The target was a polyketide cyclase/dehydrase from Erysipelotrichales.

Target sequence: MKKVEMKVYFKNDIEKVFNVITNMKDCSWRSDLSKVECIDDGKYIEYNRKNHPTKILVTEYLKNIQFEYDIQNEYYKGHWCGQFAPLKDGGCVMYLLFYFESVSFLGKFINVDKFEKRYIEDLKKELNEYSIDK

Starting minibinder sequence: SEEIREKAEDYNEENNYTKKEAEEVLALIKGMKKFYEEYLKEHPDDEEGKKTLKDAKDGIILFKALIEWLEELEANQ

Predicted structure:
């Protein structure tokens, strides 16, 4: 079992950040996805730019506090957890925790840190907070 | 083959490997292959070891195709 932990600060208020992340039906801000299918409430299939599917099952939703889901594709399975808190002087922070394990040999070499960095970059762009020089 | 090439491209959609990073992983997989080839001489009935060796061989094929694709991207800008 591998783990990625991130603490991400946002200038936007907590409600806006939480809404972008939890609106699983809208993948337009994701640079890695071509489409998403909503199978049922809390059940989605994300497709990458080569139409390879990834299954999503939402397991926890607590508005502006916590969002969790199970994720699985050909290469790995995992659990994504985001915990959110407002900051005293405005904005918010998200504590991101992602546990995963390979389900195939090639899954052992998936670079999940790069994937999560790309996700945060896309999120920051959607929120108009992205810095290109980094 | 085209099938291997397409799988290499799909695999890299999630990883965003540079050529250098892919070469480093290829070196690791080649080391695994060599280790399990020697290991299986002493443990010829280890089915888990046999599967790992096969997977390592398949991984080498895939990563070579990935590196070729990344070289083409660099050449084409």
């Amino acid at each position: 079992m591998k783990k990625v932990e991130m603490k991400v600060y946002f200038k936007n208020d907590i409600e806006k950040v939480f809404n972008v992340i939890t609106n699983m039906k809208d993948c337009s801000w994701r640079s890695d996805l071509s489409k998403v299918e909503c199978i049922d409430d809390g059940k989605y299939i994300e497709y990458n730019r080569k139409n390879h599917p990834t299954k999503i099952l939402v397991t926890e939703y607590l508005k502006n506090i916590q969002f969790e889901y199970d994720i699985q594709n050909e290469y790995y399975k995992g659990h994504w957890c985001g915990q959110f808190a407002p900051l005293k002087d405005g904005g918010c922070v998200m504590y991101l925790l992602f546990y995963f394990e390979s389900v195939s040999f090639l899954g052992k070499f998936i670079n999940v840190d790069k994937f999560e960095k790309r996700y945060i970059e896309d999120l920051k762009k959607e929120l108009n907070e992205y810095s290109i020089d980094k | 083959s085209e099938e291997i090439r397409e799988k290499a491209e799909d695999y890299n959609e999630e990883n965003n490997y540079t050529k250098k990073e892919a070469e480093e992983v290829l070196a690791l997989i080649k080391g695994m292959k060599k280790f399990y080839e020697e290991y299986l001489k002493e443990h010829p009935d280890d089915e888990e070891g046999k599967k790992t060796l096969k997977d390592a061989k398949d991984g080498i094929i895939l990563f070579k195709a990935l590196i070729e694709w990344l070289e083409e991207l660099e050449a084409n800008q």

All structures and binding outcomes described here were computed predictions, not measurements.

## Round 1

The binder received four substitutions: tyrosine 11 to arginine, glutamate 21 to aspartate, leucine 62 to arginine and phenylalanine 63 to tryptophan. The variant was expected to bind more weakly than the starting design, which remained the template, the running best on which each round was built.

Binder Tyr11, in helix 1, and Leu62, in helix 3, had rested against target Leu106, with Tyr11 also touching Tyr75 and Ile110. The variant adopted a different pose, in which both arginines paired with target Glu60, Asp21 with target Lys3, and Trp63 with target Gln66. Placing charges against a hydrophobic patch probably disfavored the original site.

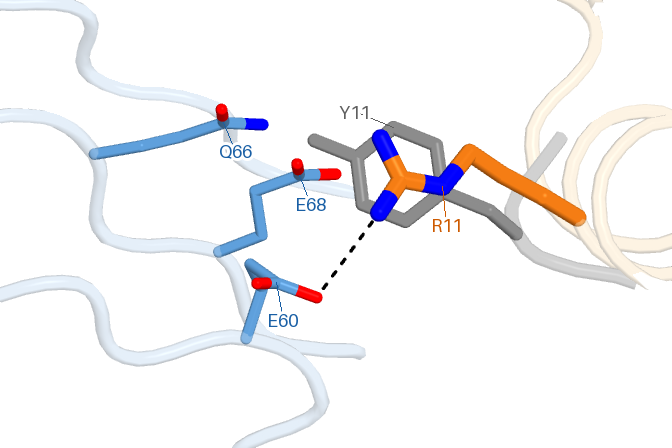
Tyrosine 11 to arginine near target Glu60, Gln66 and Glu68, with the old binder overlaid on the new pose (old side chain gray, new orange, target residues blue). Dashes in these pictures mark polar contacts in a single prediction; the text follows the consensus of the predictions, so the two can differ.

## Round 2

Changing glutamate 13 to asparagine, asparagine 15 to isoleucine, asparagine 16 to aspartate and methionine 32 to phenylalanine made the modelled interface deteriorate sharply, and the template was kept.

Binder Glu13, in helix 1, had formed a salt bridge with target Arg49, which the shorter, neutral asparagine scarcely reached. Binder Ile15 still met target Ile110 but lacked the hydrogen bond to Asn111, while Phe32 leaned on target Phe109 instead of Phe105. Any of these differences could have contributed.

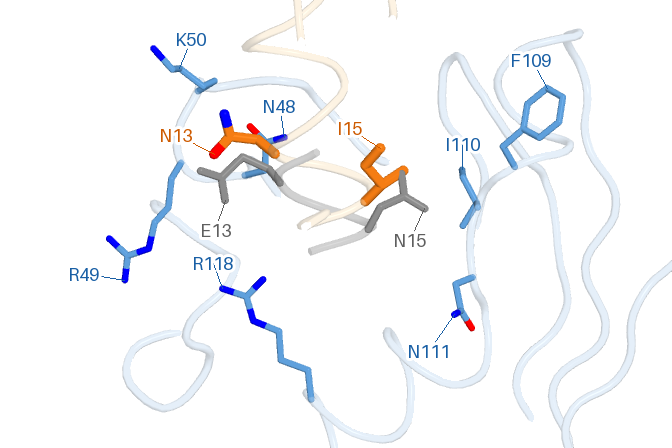
Glutamate 13 to asparagine and asparagine 15 to isoleucine, with target Asn48, Arg49, Ile110 and Asn111.

## Round 3

Substituting lysine 64 to arginine left the modelled interface essentially unchanged, and the substitution was not retained. Neither side chain at this helix 3 position made a lasting contact with the target, and the positive charge was conserved.

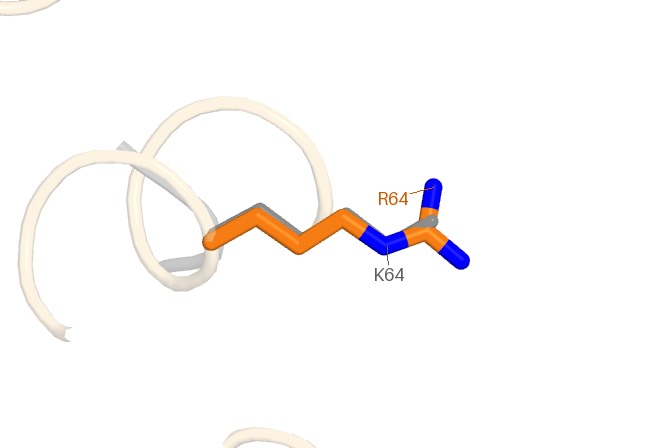
Lysine 64 to arginine, with no target residue close enough to be drawn.

## Round 4

This round combined lysine 7 to phenylalanine, aspartate 10 to tyrosine, asparagine 15 to glutamine and alanine 56 to aspartate. A far weaker binder was expected, so the template stood.

The variant could not be placed reliably, leaving its contacts unknown. In the template, binder Lys7 paired with target Glu74 and Asp10 hydrogen-bonded to target Asn48. Aromatic replacements may have disrupted these polar contacts, and Asp56 introduced a charge where alanine had lain near target Phe105.

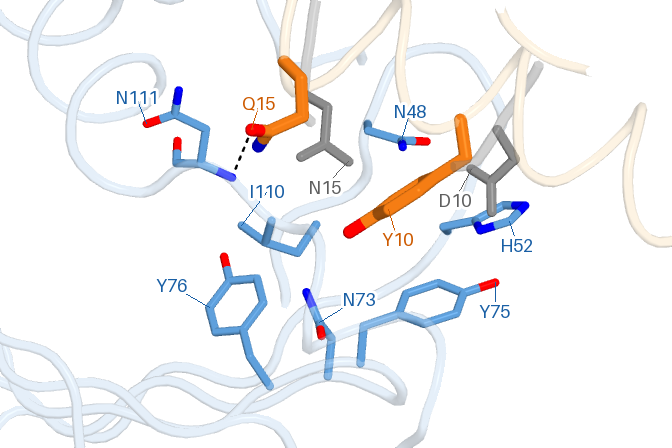
Aspartate 10 to tyrosine and asparagine 15 to glutamine, with target Asn48, His52, Ile110 and Asn111.

## Round 5

The substitutions were lysine 7 to asparagine, glutamate 13 to arginine, asparagine 15 to tyrosine and alanine 56 to serine. The modelled interface deteriorated greatly, and none was adopted.

Again, no dependable pose emerged. Reversing the charge at binder position 13, beside target Arg49, offered a plausible but unisolated explanation.

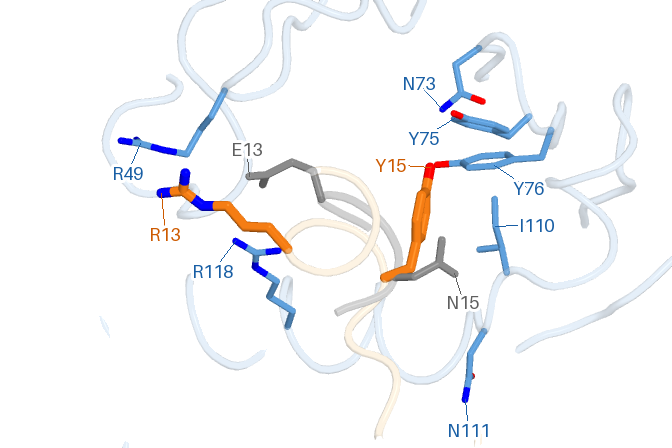
Glutamate 13 to arginine and asparagine 15 to tyrosine, with target Arg49, Ile110 and Arg118.

## Round 6

With glutamate 14 to tyrosine, asparagine 16 to aspartate, aspartate 45 to glycine and alanine 56 to isoleucine, the design was expected to be a stronger binder. It became the template.

Binder Glu14, in helix 1, had only grazed the target, whereas tyrosine lay against target Asn73, Tyr75 and Ile110. In helix 3, Ile56 settled onto target Phe105, which alanine had hardly reached. Both apparently filled underused space, and binder Leu28 and Phe63 gained contacts with target Phe109 and Leu106, respectively. Of the binder's loop residues, Asp16 preserved a backbone hydrogen bond to target Lys114, and Gly45 made no steady contact.

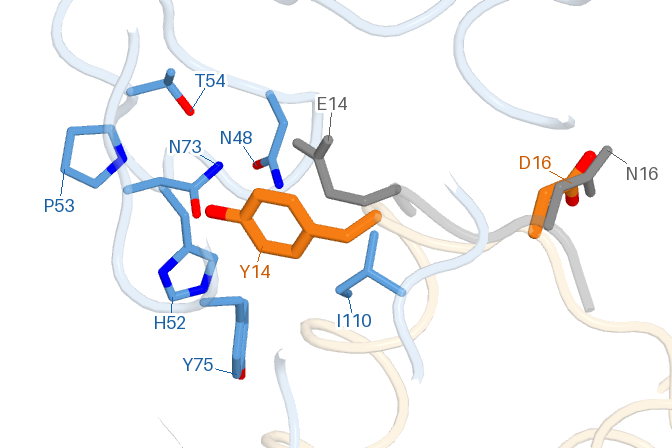
Glutamate 14 to tyrosine and asparagine 16 to aspartate, with target Asn73, Tyr75 and Ile110.

## Round 7

Lysine 7 to arginine, tyrosine 14 to phenylalanine, lysine 30 to leucine and phenylalanine 35 to tyrosine were tested together. Predicted binding stayed about level, and the template was not replaced.

Binder Phe14 kept the tyrosine's contacts and added target His52, suggesting that the ring mattered more than the hydroxyl. Binder Arg7 formed a salt bridge with target Glu74 without evident net benefit, while positions 30 and 35 remained outside the interface.

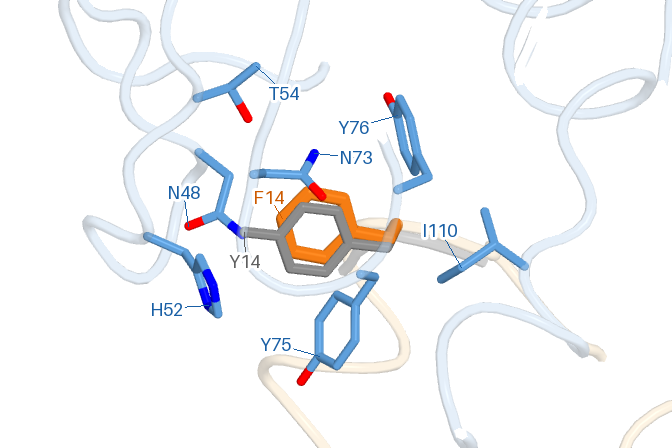
Tyrosine 14 to phenylalanine, with target His52, Asn73, Tyr75 and Ile110.

## Round 8

A single substitution, tyrosine 17 to phenylalanine, improved the modelled interface and was carried into the template.

In the loop after helix 1, binder Tyr17 had hydrogen-bonded to the backbone of target Phe109. Phenylalanine instead packed against that residue, and binder Glu13 gained packing with target Asn48 and Arg49. Nonpolar contact here seemed to be worth more than the hydrogen bond.

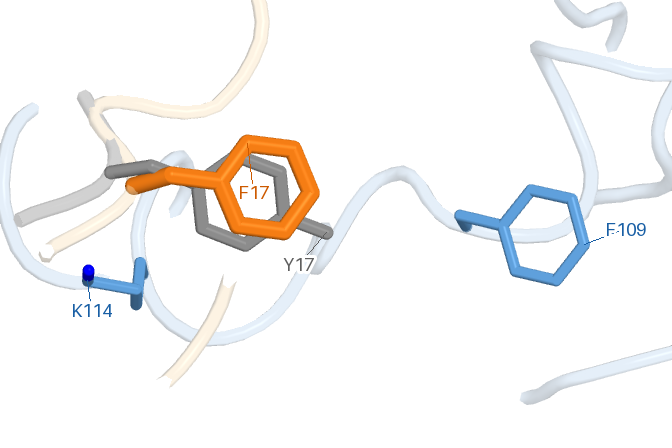
Tyrosine 17 to phenylalanine, with target Phe109 and Lys114.

## Round 9

Returning tyrosine 14 to glutamate gave a design expected to be a weaker binder, so tyrosine was kept.

The glutamate hydrogen-bonded to target Asn48 but surrendered the packing against Asn73, Tyr75 and Ile110. Because nothing else was changed, this round isolated the benefit of tyrosine, most likely the broad surface of its ring.

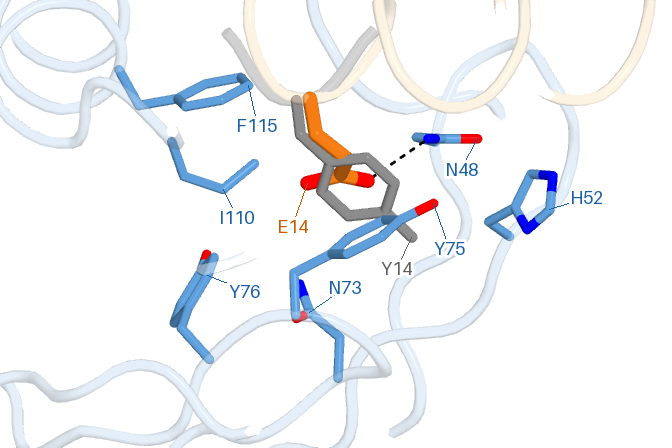
Tyrosine 14 to glutamate, with target Asn48, Asn73, Tyr75 and Ile110.

## Round 10

After aspartate 10 to glycine, asparagine 15 to phenylalanine, valine 25 to leucine and isoleucine 56 to alanine, the modelled interface deteriorated markedly. The variant was discarded.

Glycine lost the hold of binder Asp10 on target Lys50 and His52, and may also have loosened helix 1. Alanine largely withdrew from target Phe105, although Leu25 still met Phe109. Binder Phe15 lay on target Ile110, while Tyr11 and Tyr14 lost contact with it, perhaps crowded out by the new ring.

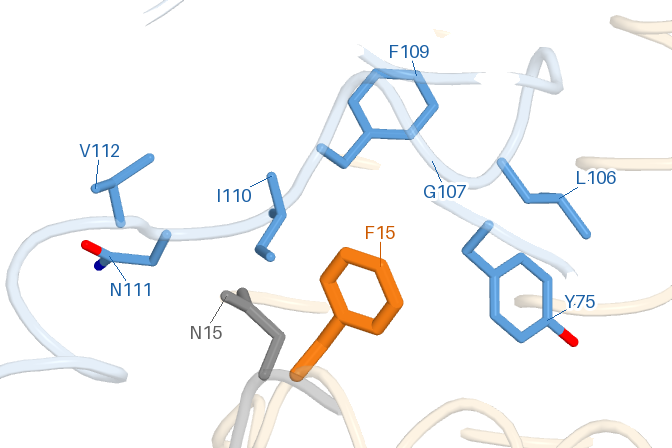
Asparagine 15 to phenylalanine, with target Tyr75, Gly107 and Ile110.

## Round 11

Glutamate 6 to lysine, asparagine 15 to serine, valine 25 to threonine and phenylalanine 35 to tyrosine together yielded an expected stronger binder. All four entered the template.

Binder Ser15 retained contact with target Ile110 but not Asn111, and Tyr14 shifted from target Ile110 toward His52. In helix 2, Thr25 sat on target Phe109, as the similarly shaped valine had. Positions 6 and 35 made no persistent contact. These modest differences did not clearly explain the gain.

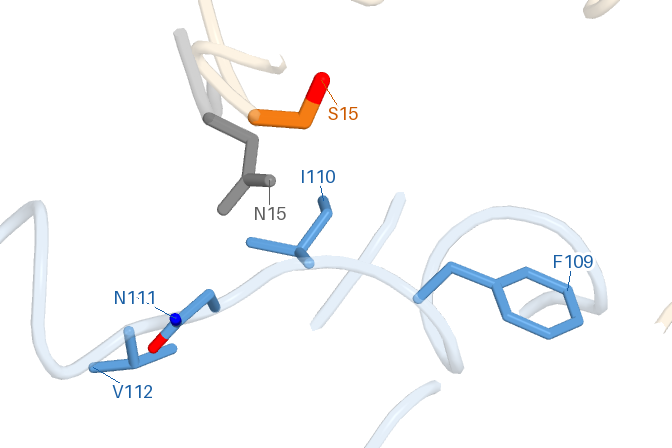
Asparagine 15 to serine, with target Phe109, Ile110 and Asn111.

## Round 12

The binder was altered by glutamate 13 to aspartate, phenylalanine 17 to methionine, threonine 18 to isoleucine and leucine 28 to alanine. It was expected to bind far more weakly, and the template remained.

Binder Asp13 formed a salt bridge with target Lys50 but no longer reached Asn48 or Arg49, suggesting that charge could not replace length. Met17 still touched target Phe109, whereas Ala28 lost that contact. Ile18 did not engage the target.

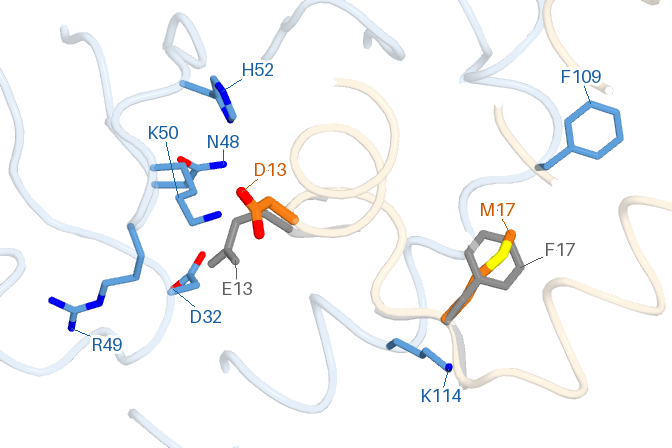
Glutamate 13 to aspartate and phenylalanine 17 to methionine, with target Arg49, Lys50 and Phe109.

## Round 13

The modelled interface deteriorated upon changing aspartate 10 to glutamate, glutamate 21 to methionine, leucine 28 to asparagine and isoleucine 56 to valine. These were not carried forward.

Binder Glu10 lost the hydrogen bond to target His52 and approached the like-charged Glu74. In helix 2, Met21 gave up the salt bridge to target Lys114 and Asn28 left target Phe109, although Val56 still touched Phe105. These losses probably outweighed the bonds gained by binder Lys7 and Tyr14.

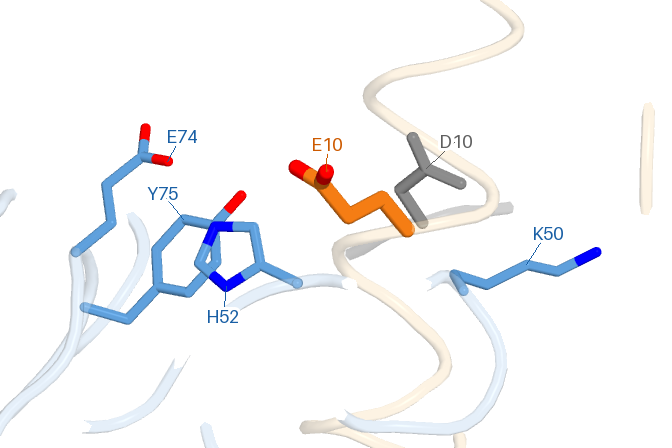
Aspartate 10 to glutamate, with target Lys50, His52 and Glu74.

## Round 14

Four positions were reverted: tyrosine 14 to glutamate, aspartate 16 to asparagine, phenylalanine 17 to tyrosine and threonine 25 to valine. The outcome was a much weaker expected binder, and the template held.

Binder Glu14 hydrogen-bonded to target Asn48 and Asn73 but lost His52, and Tyr17 exchanged packing on target Phe109 for its earlier hydrogen bond. Positions 16 and 25 kept their contacts. The result agreed with rounds 8 and 9, where packing appeared preferable at positions 17 and 14.

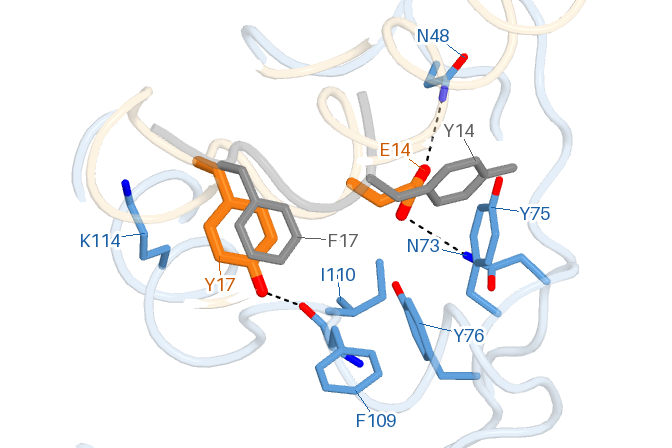
Tyrosine 14 to glutamate and phenylalanine 17 to tyrosine, with target Asn48, Asn73, Tyr75 and Phe109.

## Round 15

Glutamate 13 to tryptophan, made alone, caused a large deterioration of the modelled interface and was rejected.

The tryptophan lay against target Arg49 and Lys50 but lost Asn48, and it removed a negative charge beside two basic residues. Together with the earlier variants, this suggested a preference for both the charge and the reach of glutamate.

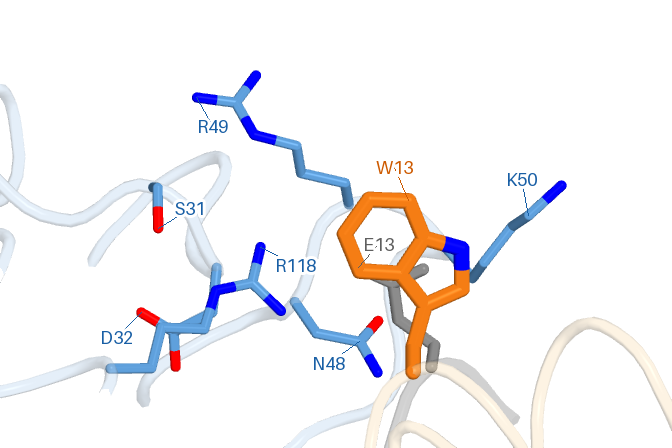
Glutamate 13 to tryptophan, with target Asn48, Arg49 and Lys50.

## Round 16

Aspartate 10 to leucine, glutamate 13 to arginine, aspartate 16 to alanine and glutamate 21 to leucine produced a design expected to bind far more weakly. The template was retained.

No trustworthy pose was obtained. All four substitutions removed acidic side chains from binder positions near target Arg49, Lys50 or Lys114, so lost charge complementarity was a likely cause.

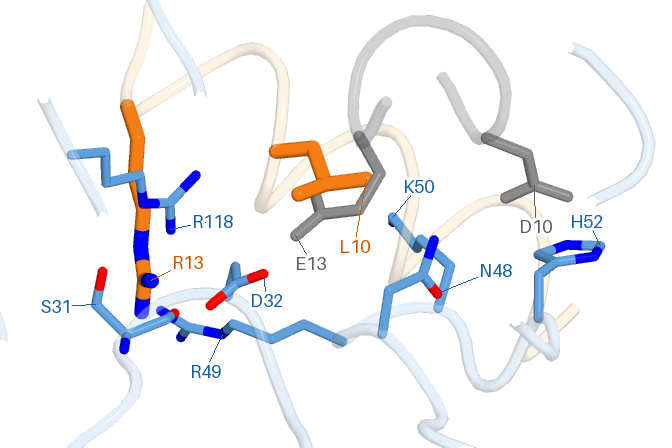
Glutamate 13 to arginine and aspartate 10 to leucine, overlaid on the template's pose, with target Arg49, Lys50 and His52.

## The resulting design

The best design was the round 11 template, which accumulated the substitutions of rounds 6, 8 and 11. Its interface was confidently modelled, and it was expected to be a far stronger binder than the starting design.

Final sequence: SEEIRKKAEDYNEYSDFTKKEAEETLALIKGMKKYYEEYLKEHPGDEEGKKTLKDIKDGIILFKALIEWLEELEANQ

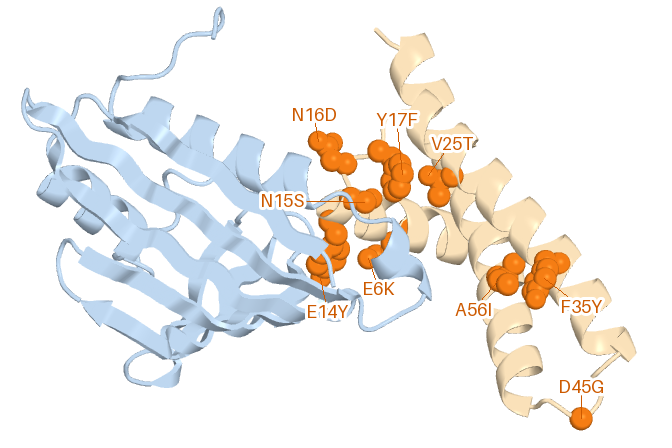
The final complex, with the target pale blue, the binder pale orange and side chains differing from the start as orange spheres.

## What the target favored

The predictions favored hydrophobic coverage of target Phe105, Leu106, Phe109 and Ile110. Binder Ile29, Met32 and Ile56 covered Phe105; Tyr11, Leu62 and Phe63 met Leu106; and Phe17, Thr25 and Leu28 surrounded Phe109, with the small Ser15 beside Ile110. Single substitutions supported phenylalanine over tyrosine at position 17, and an aromatic ring over glutamate at position 14, facing target His52, Asn73 and Tyr75.

Around this patch, the predictions favored acidic binder residues: Glu9 and Asp10 by target Lys50, Glu13 along Asn48, Arg49 and Lys50, and Glu21 opposite Lys114. They most clearly disfavored replacing Glu13. Combined substitutions also suggested avoiding charges at positions 11 and 62, bulky residues at 15, smaller side chains at 28 and 56, and any replacement of Asp10 or Glu21.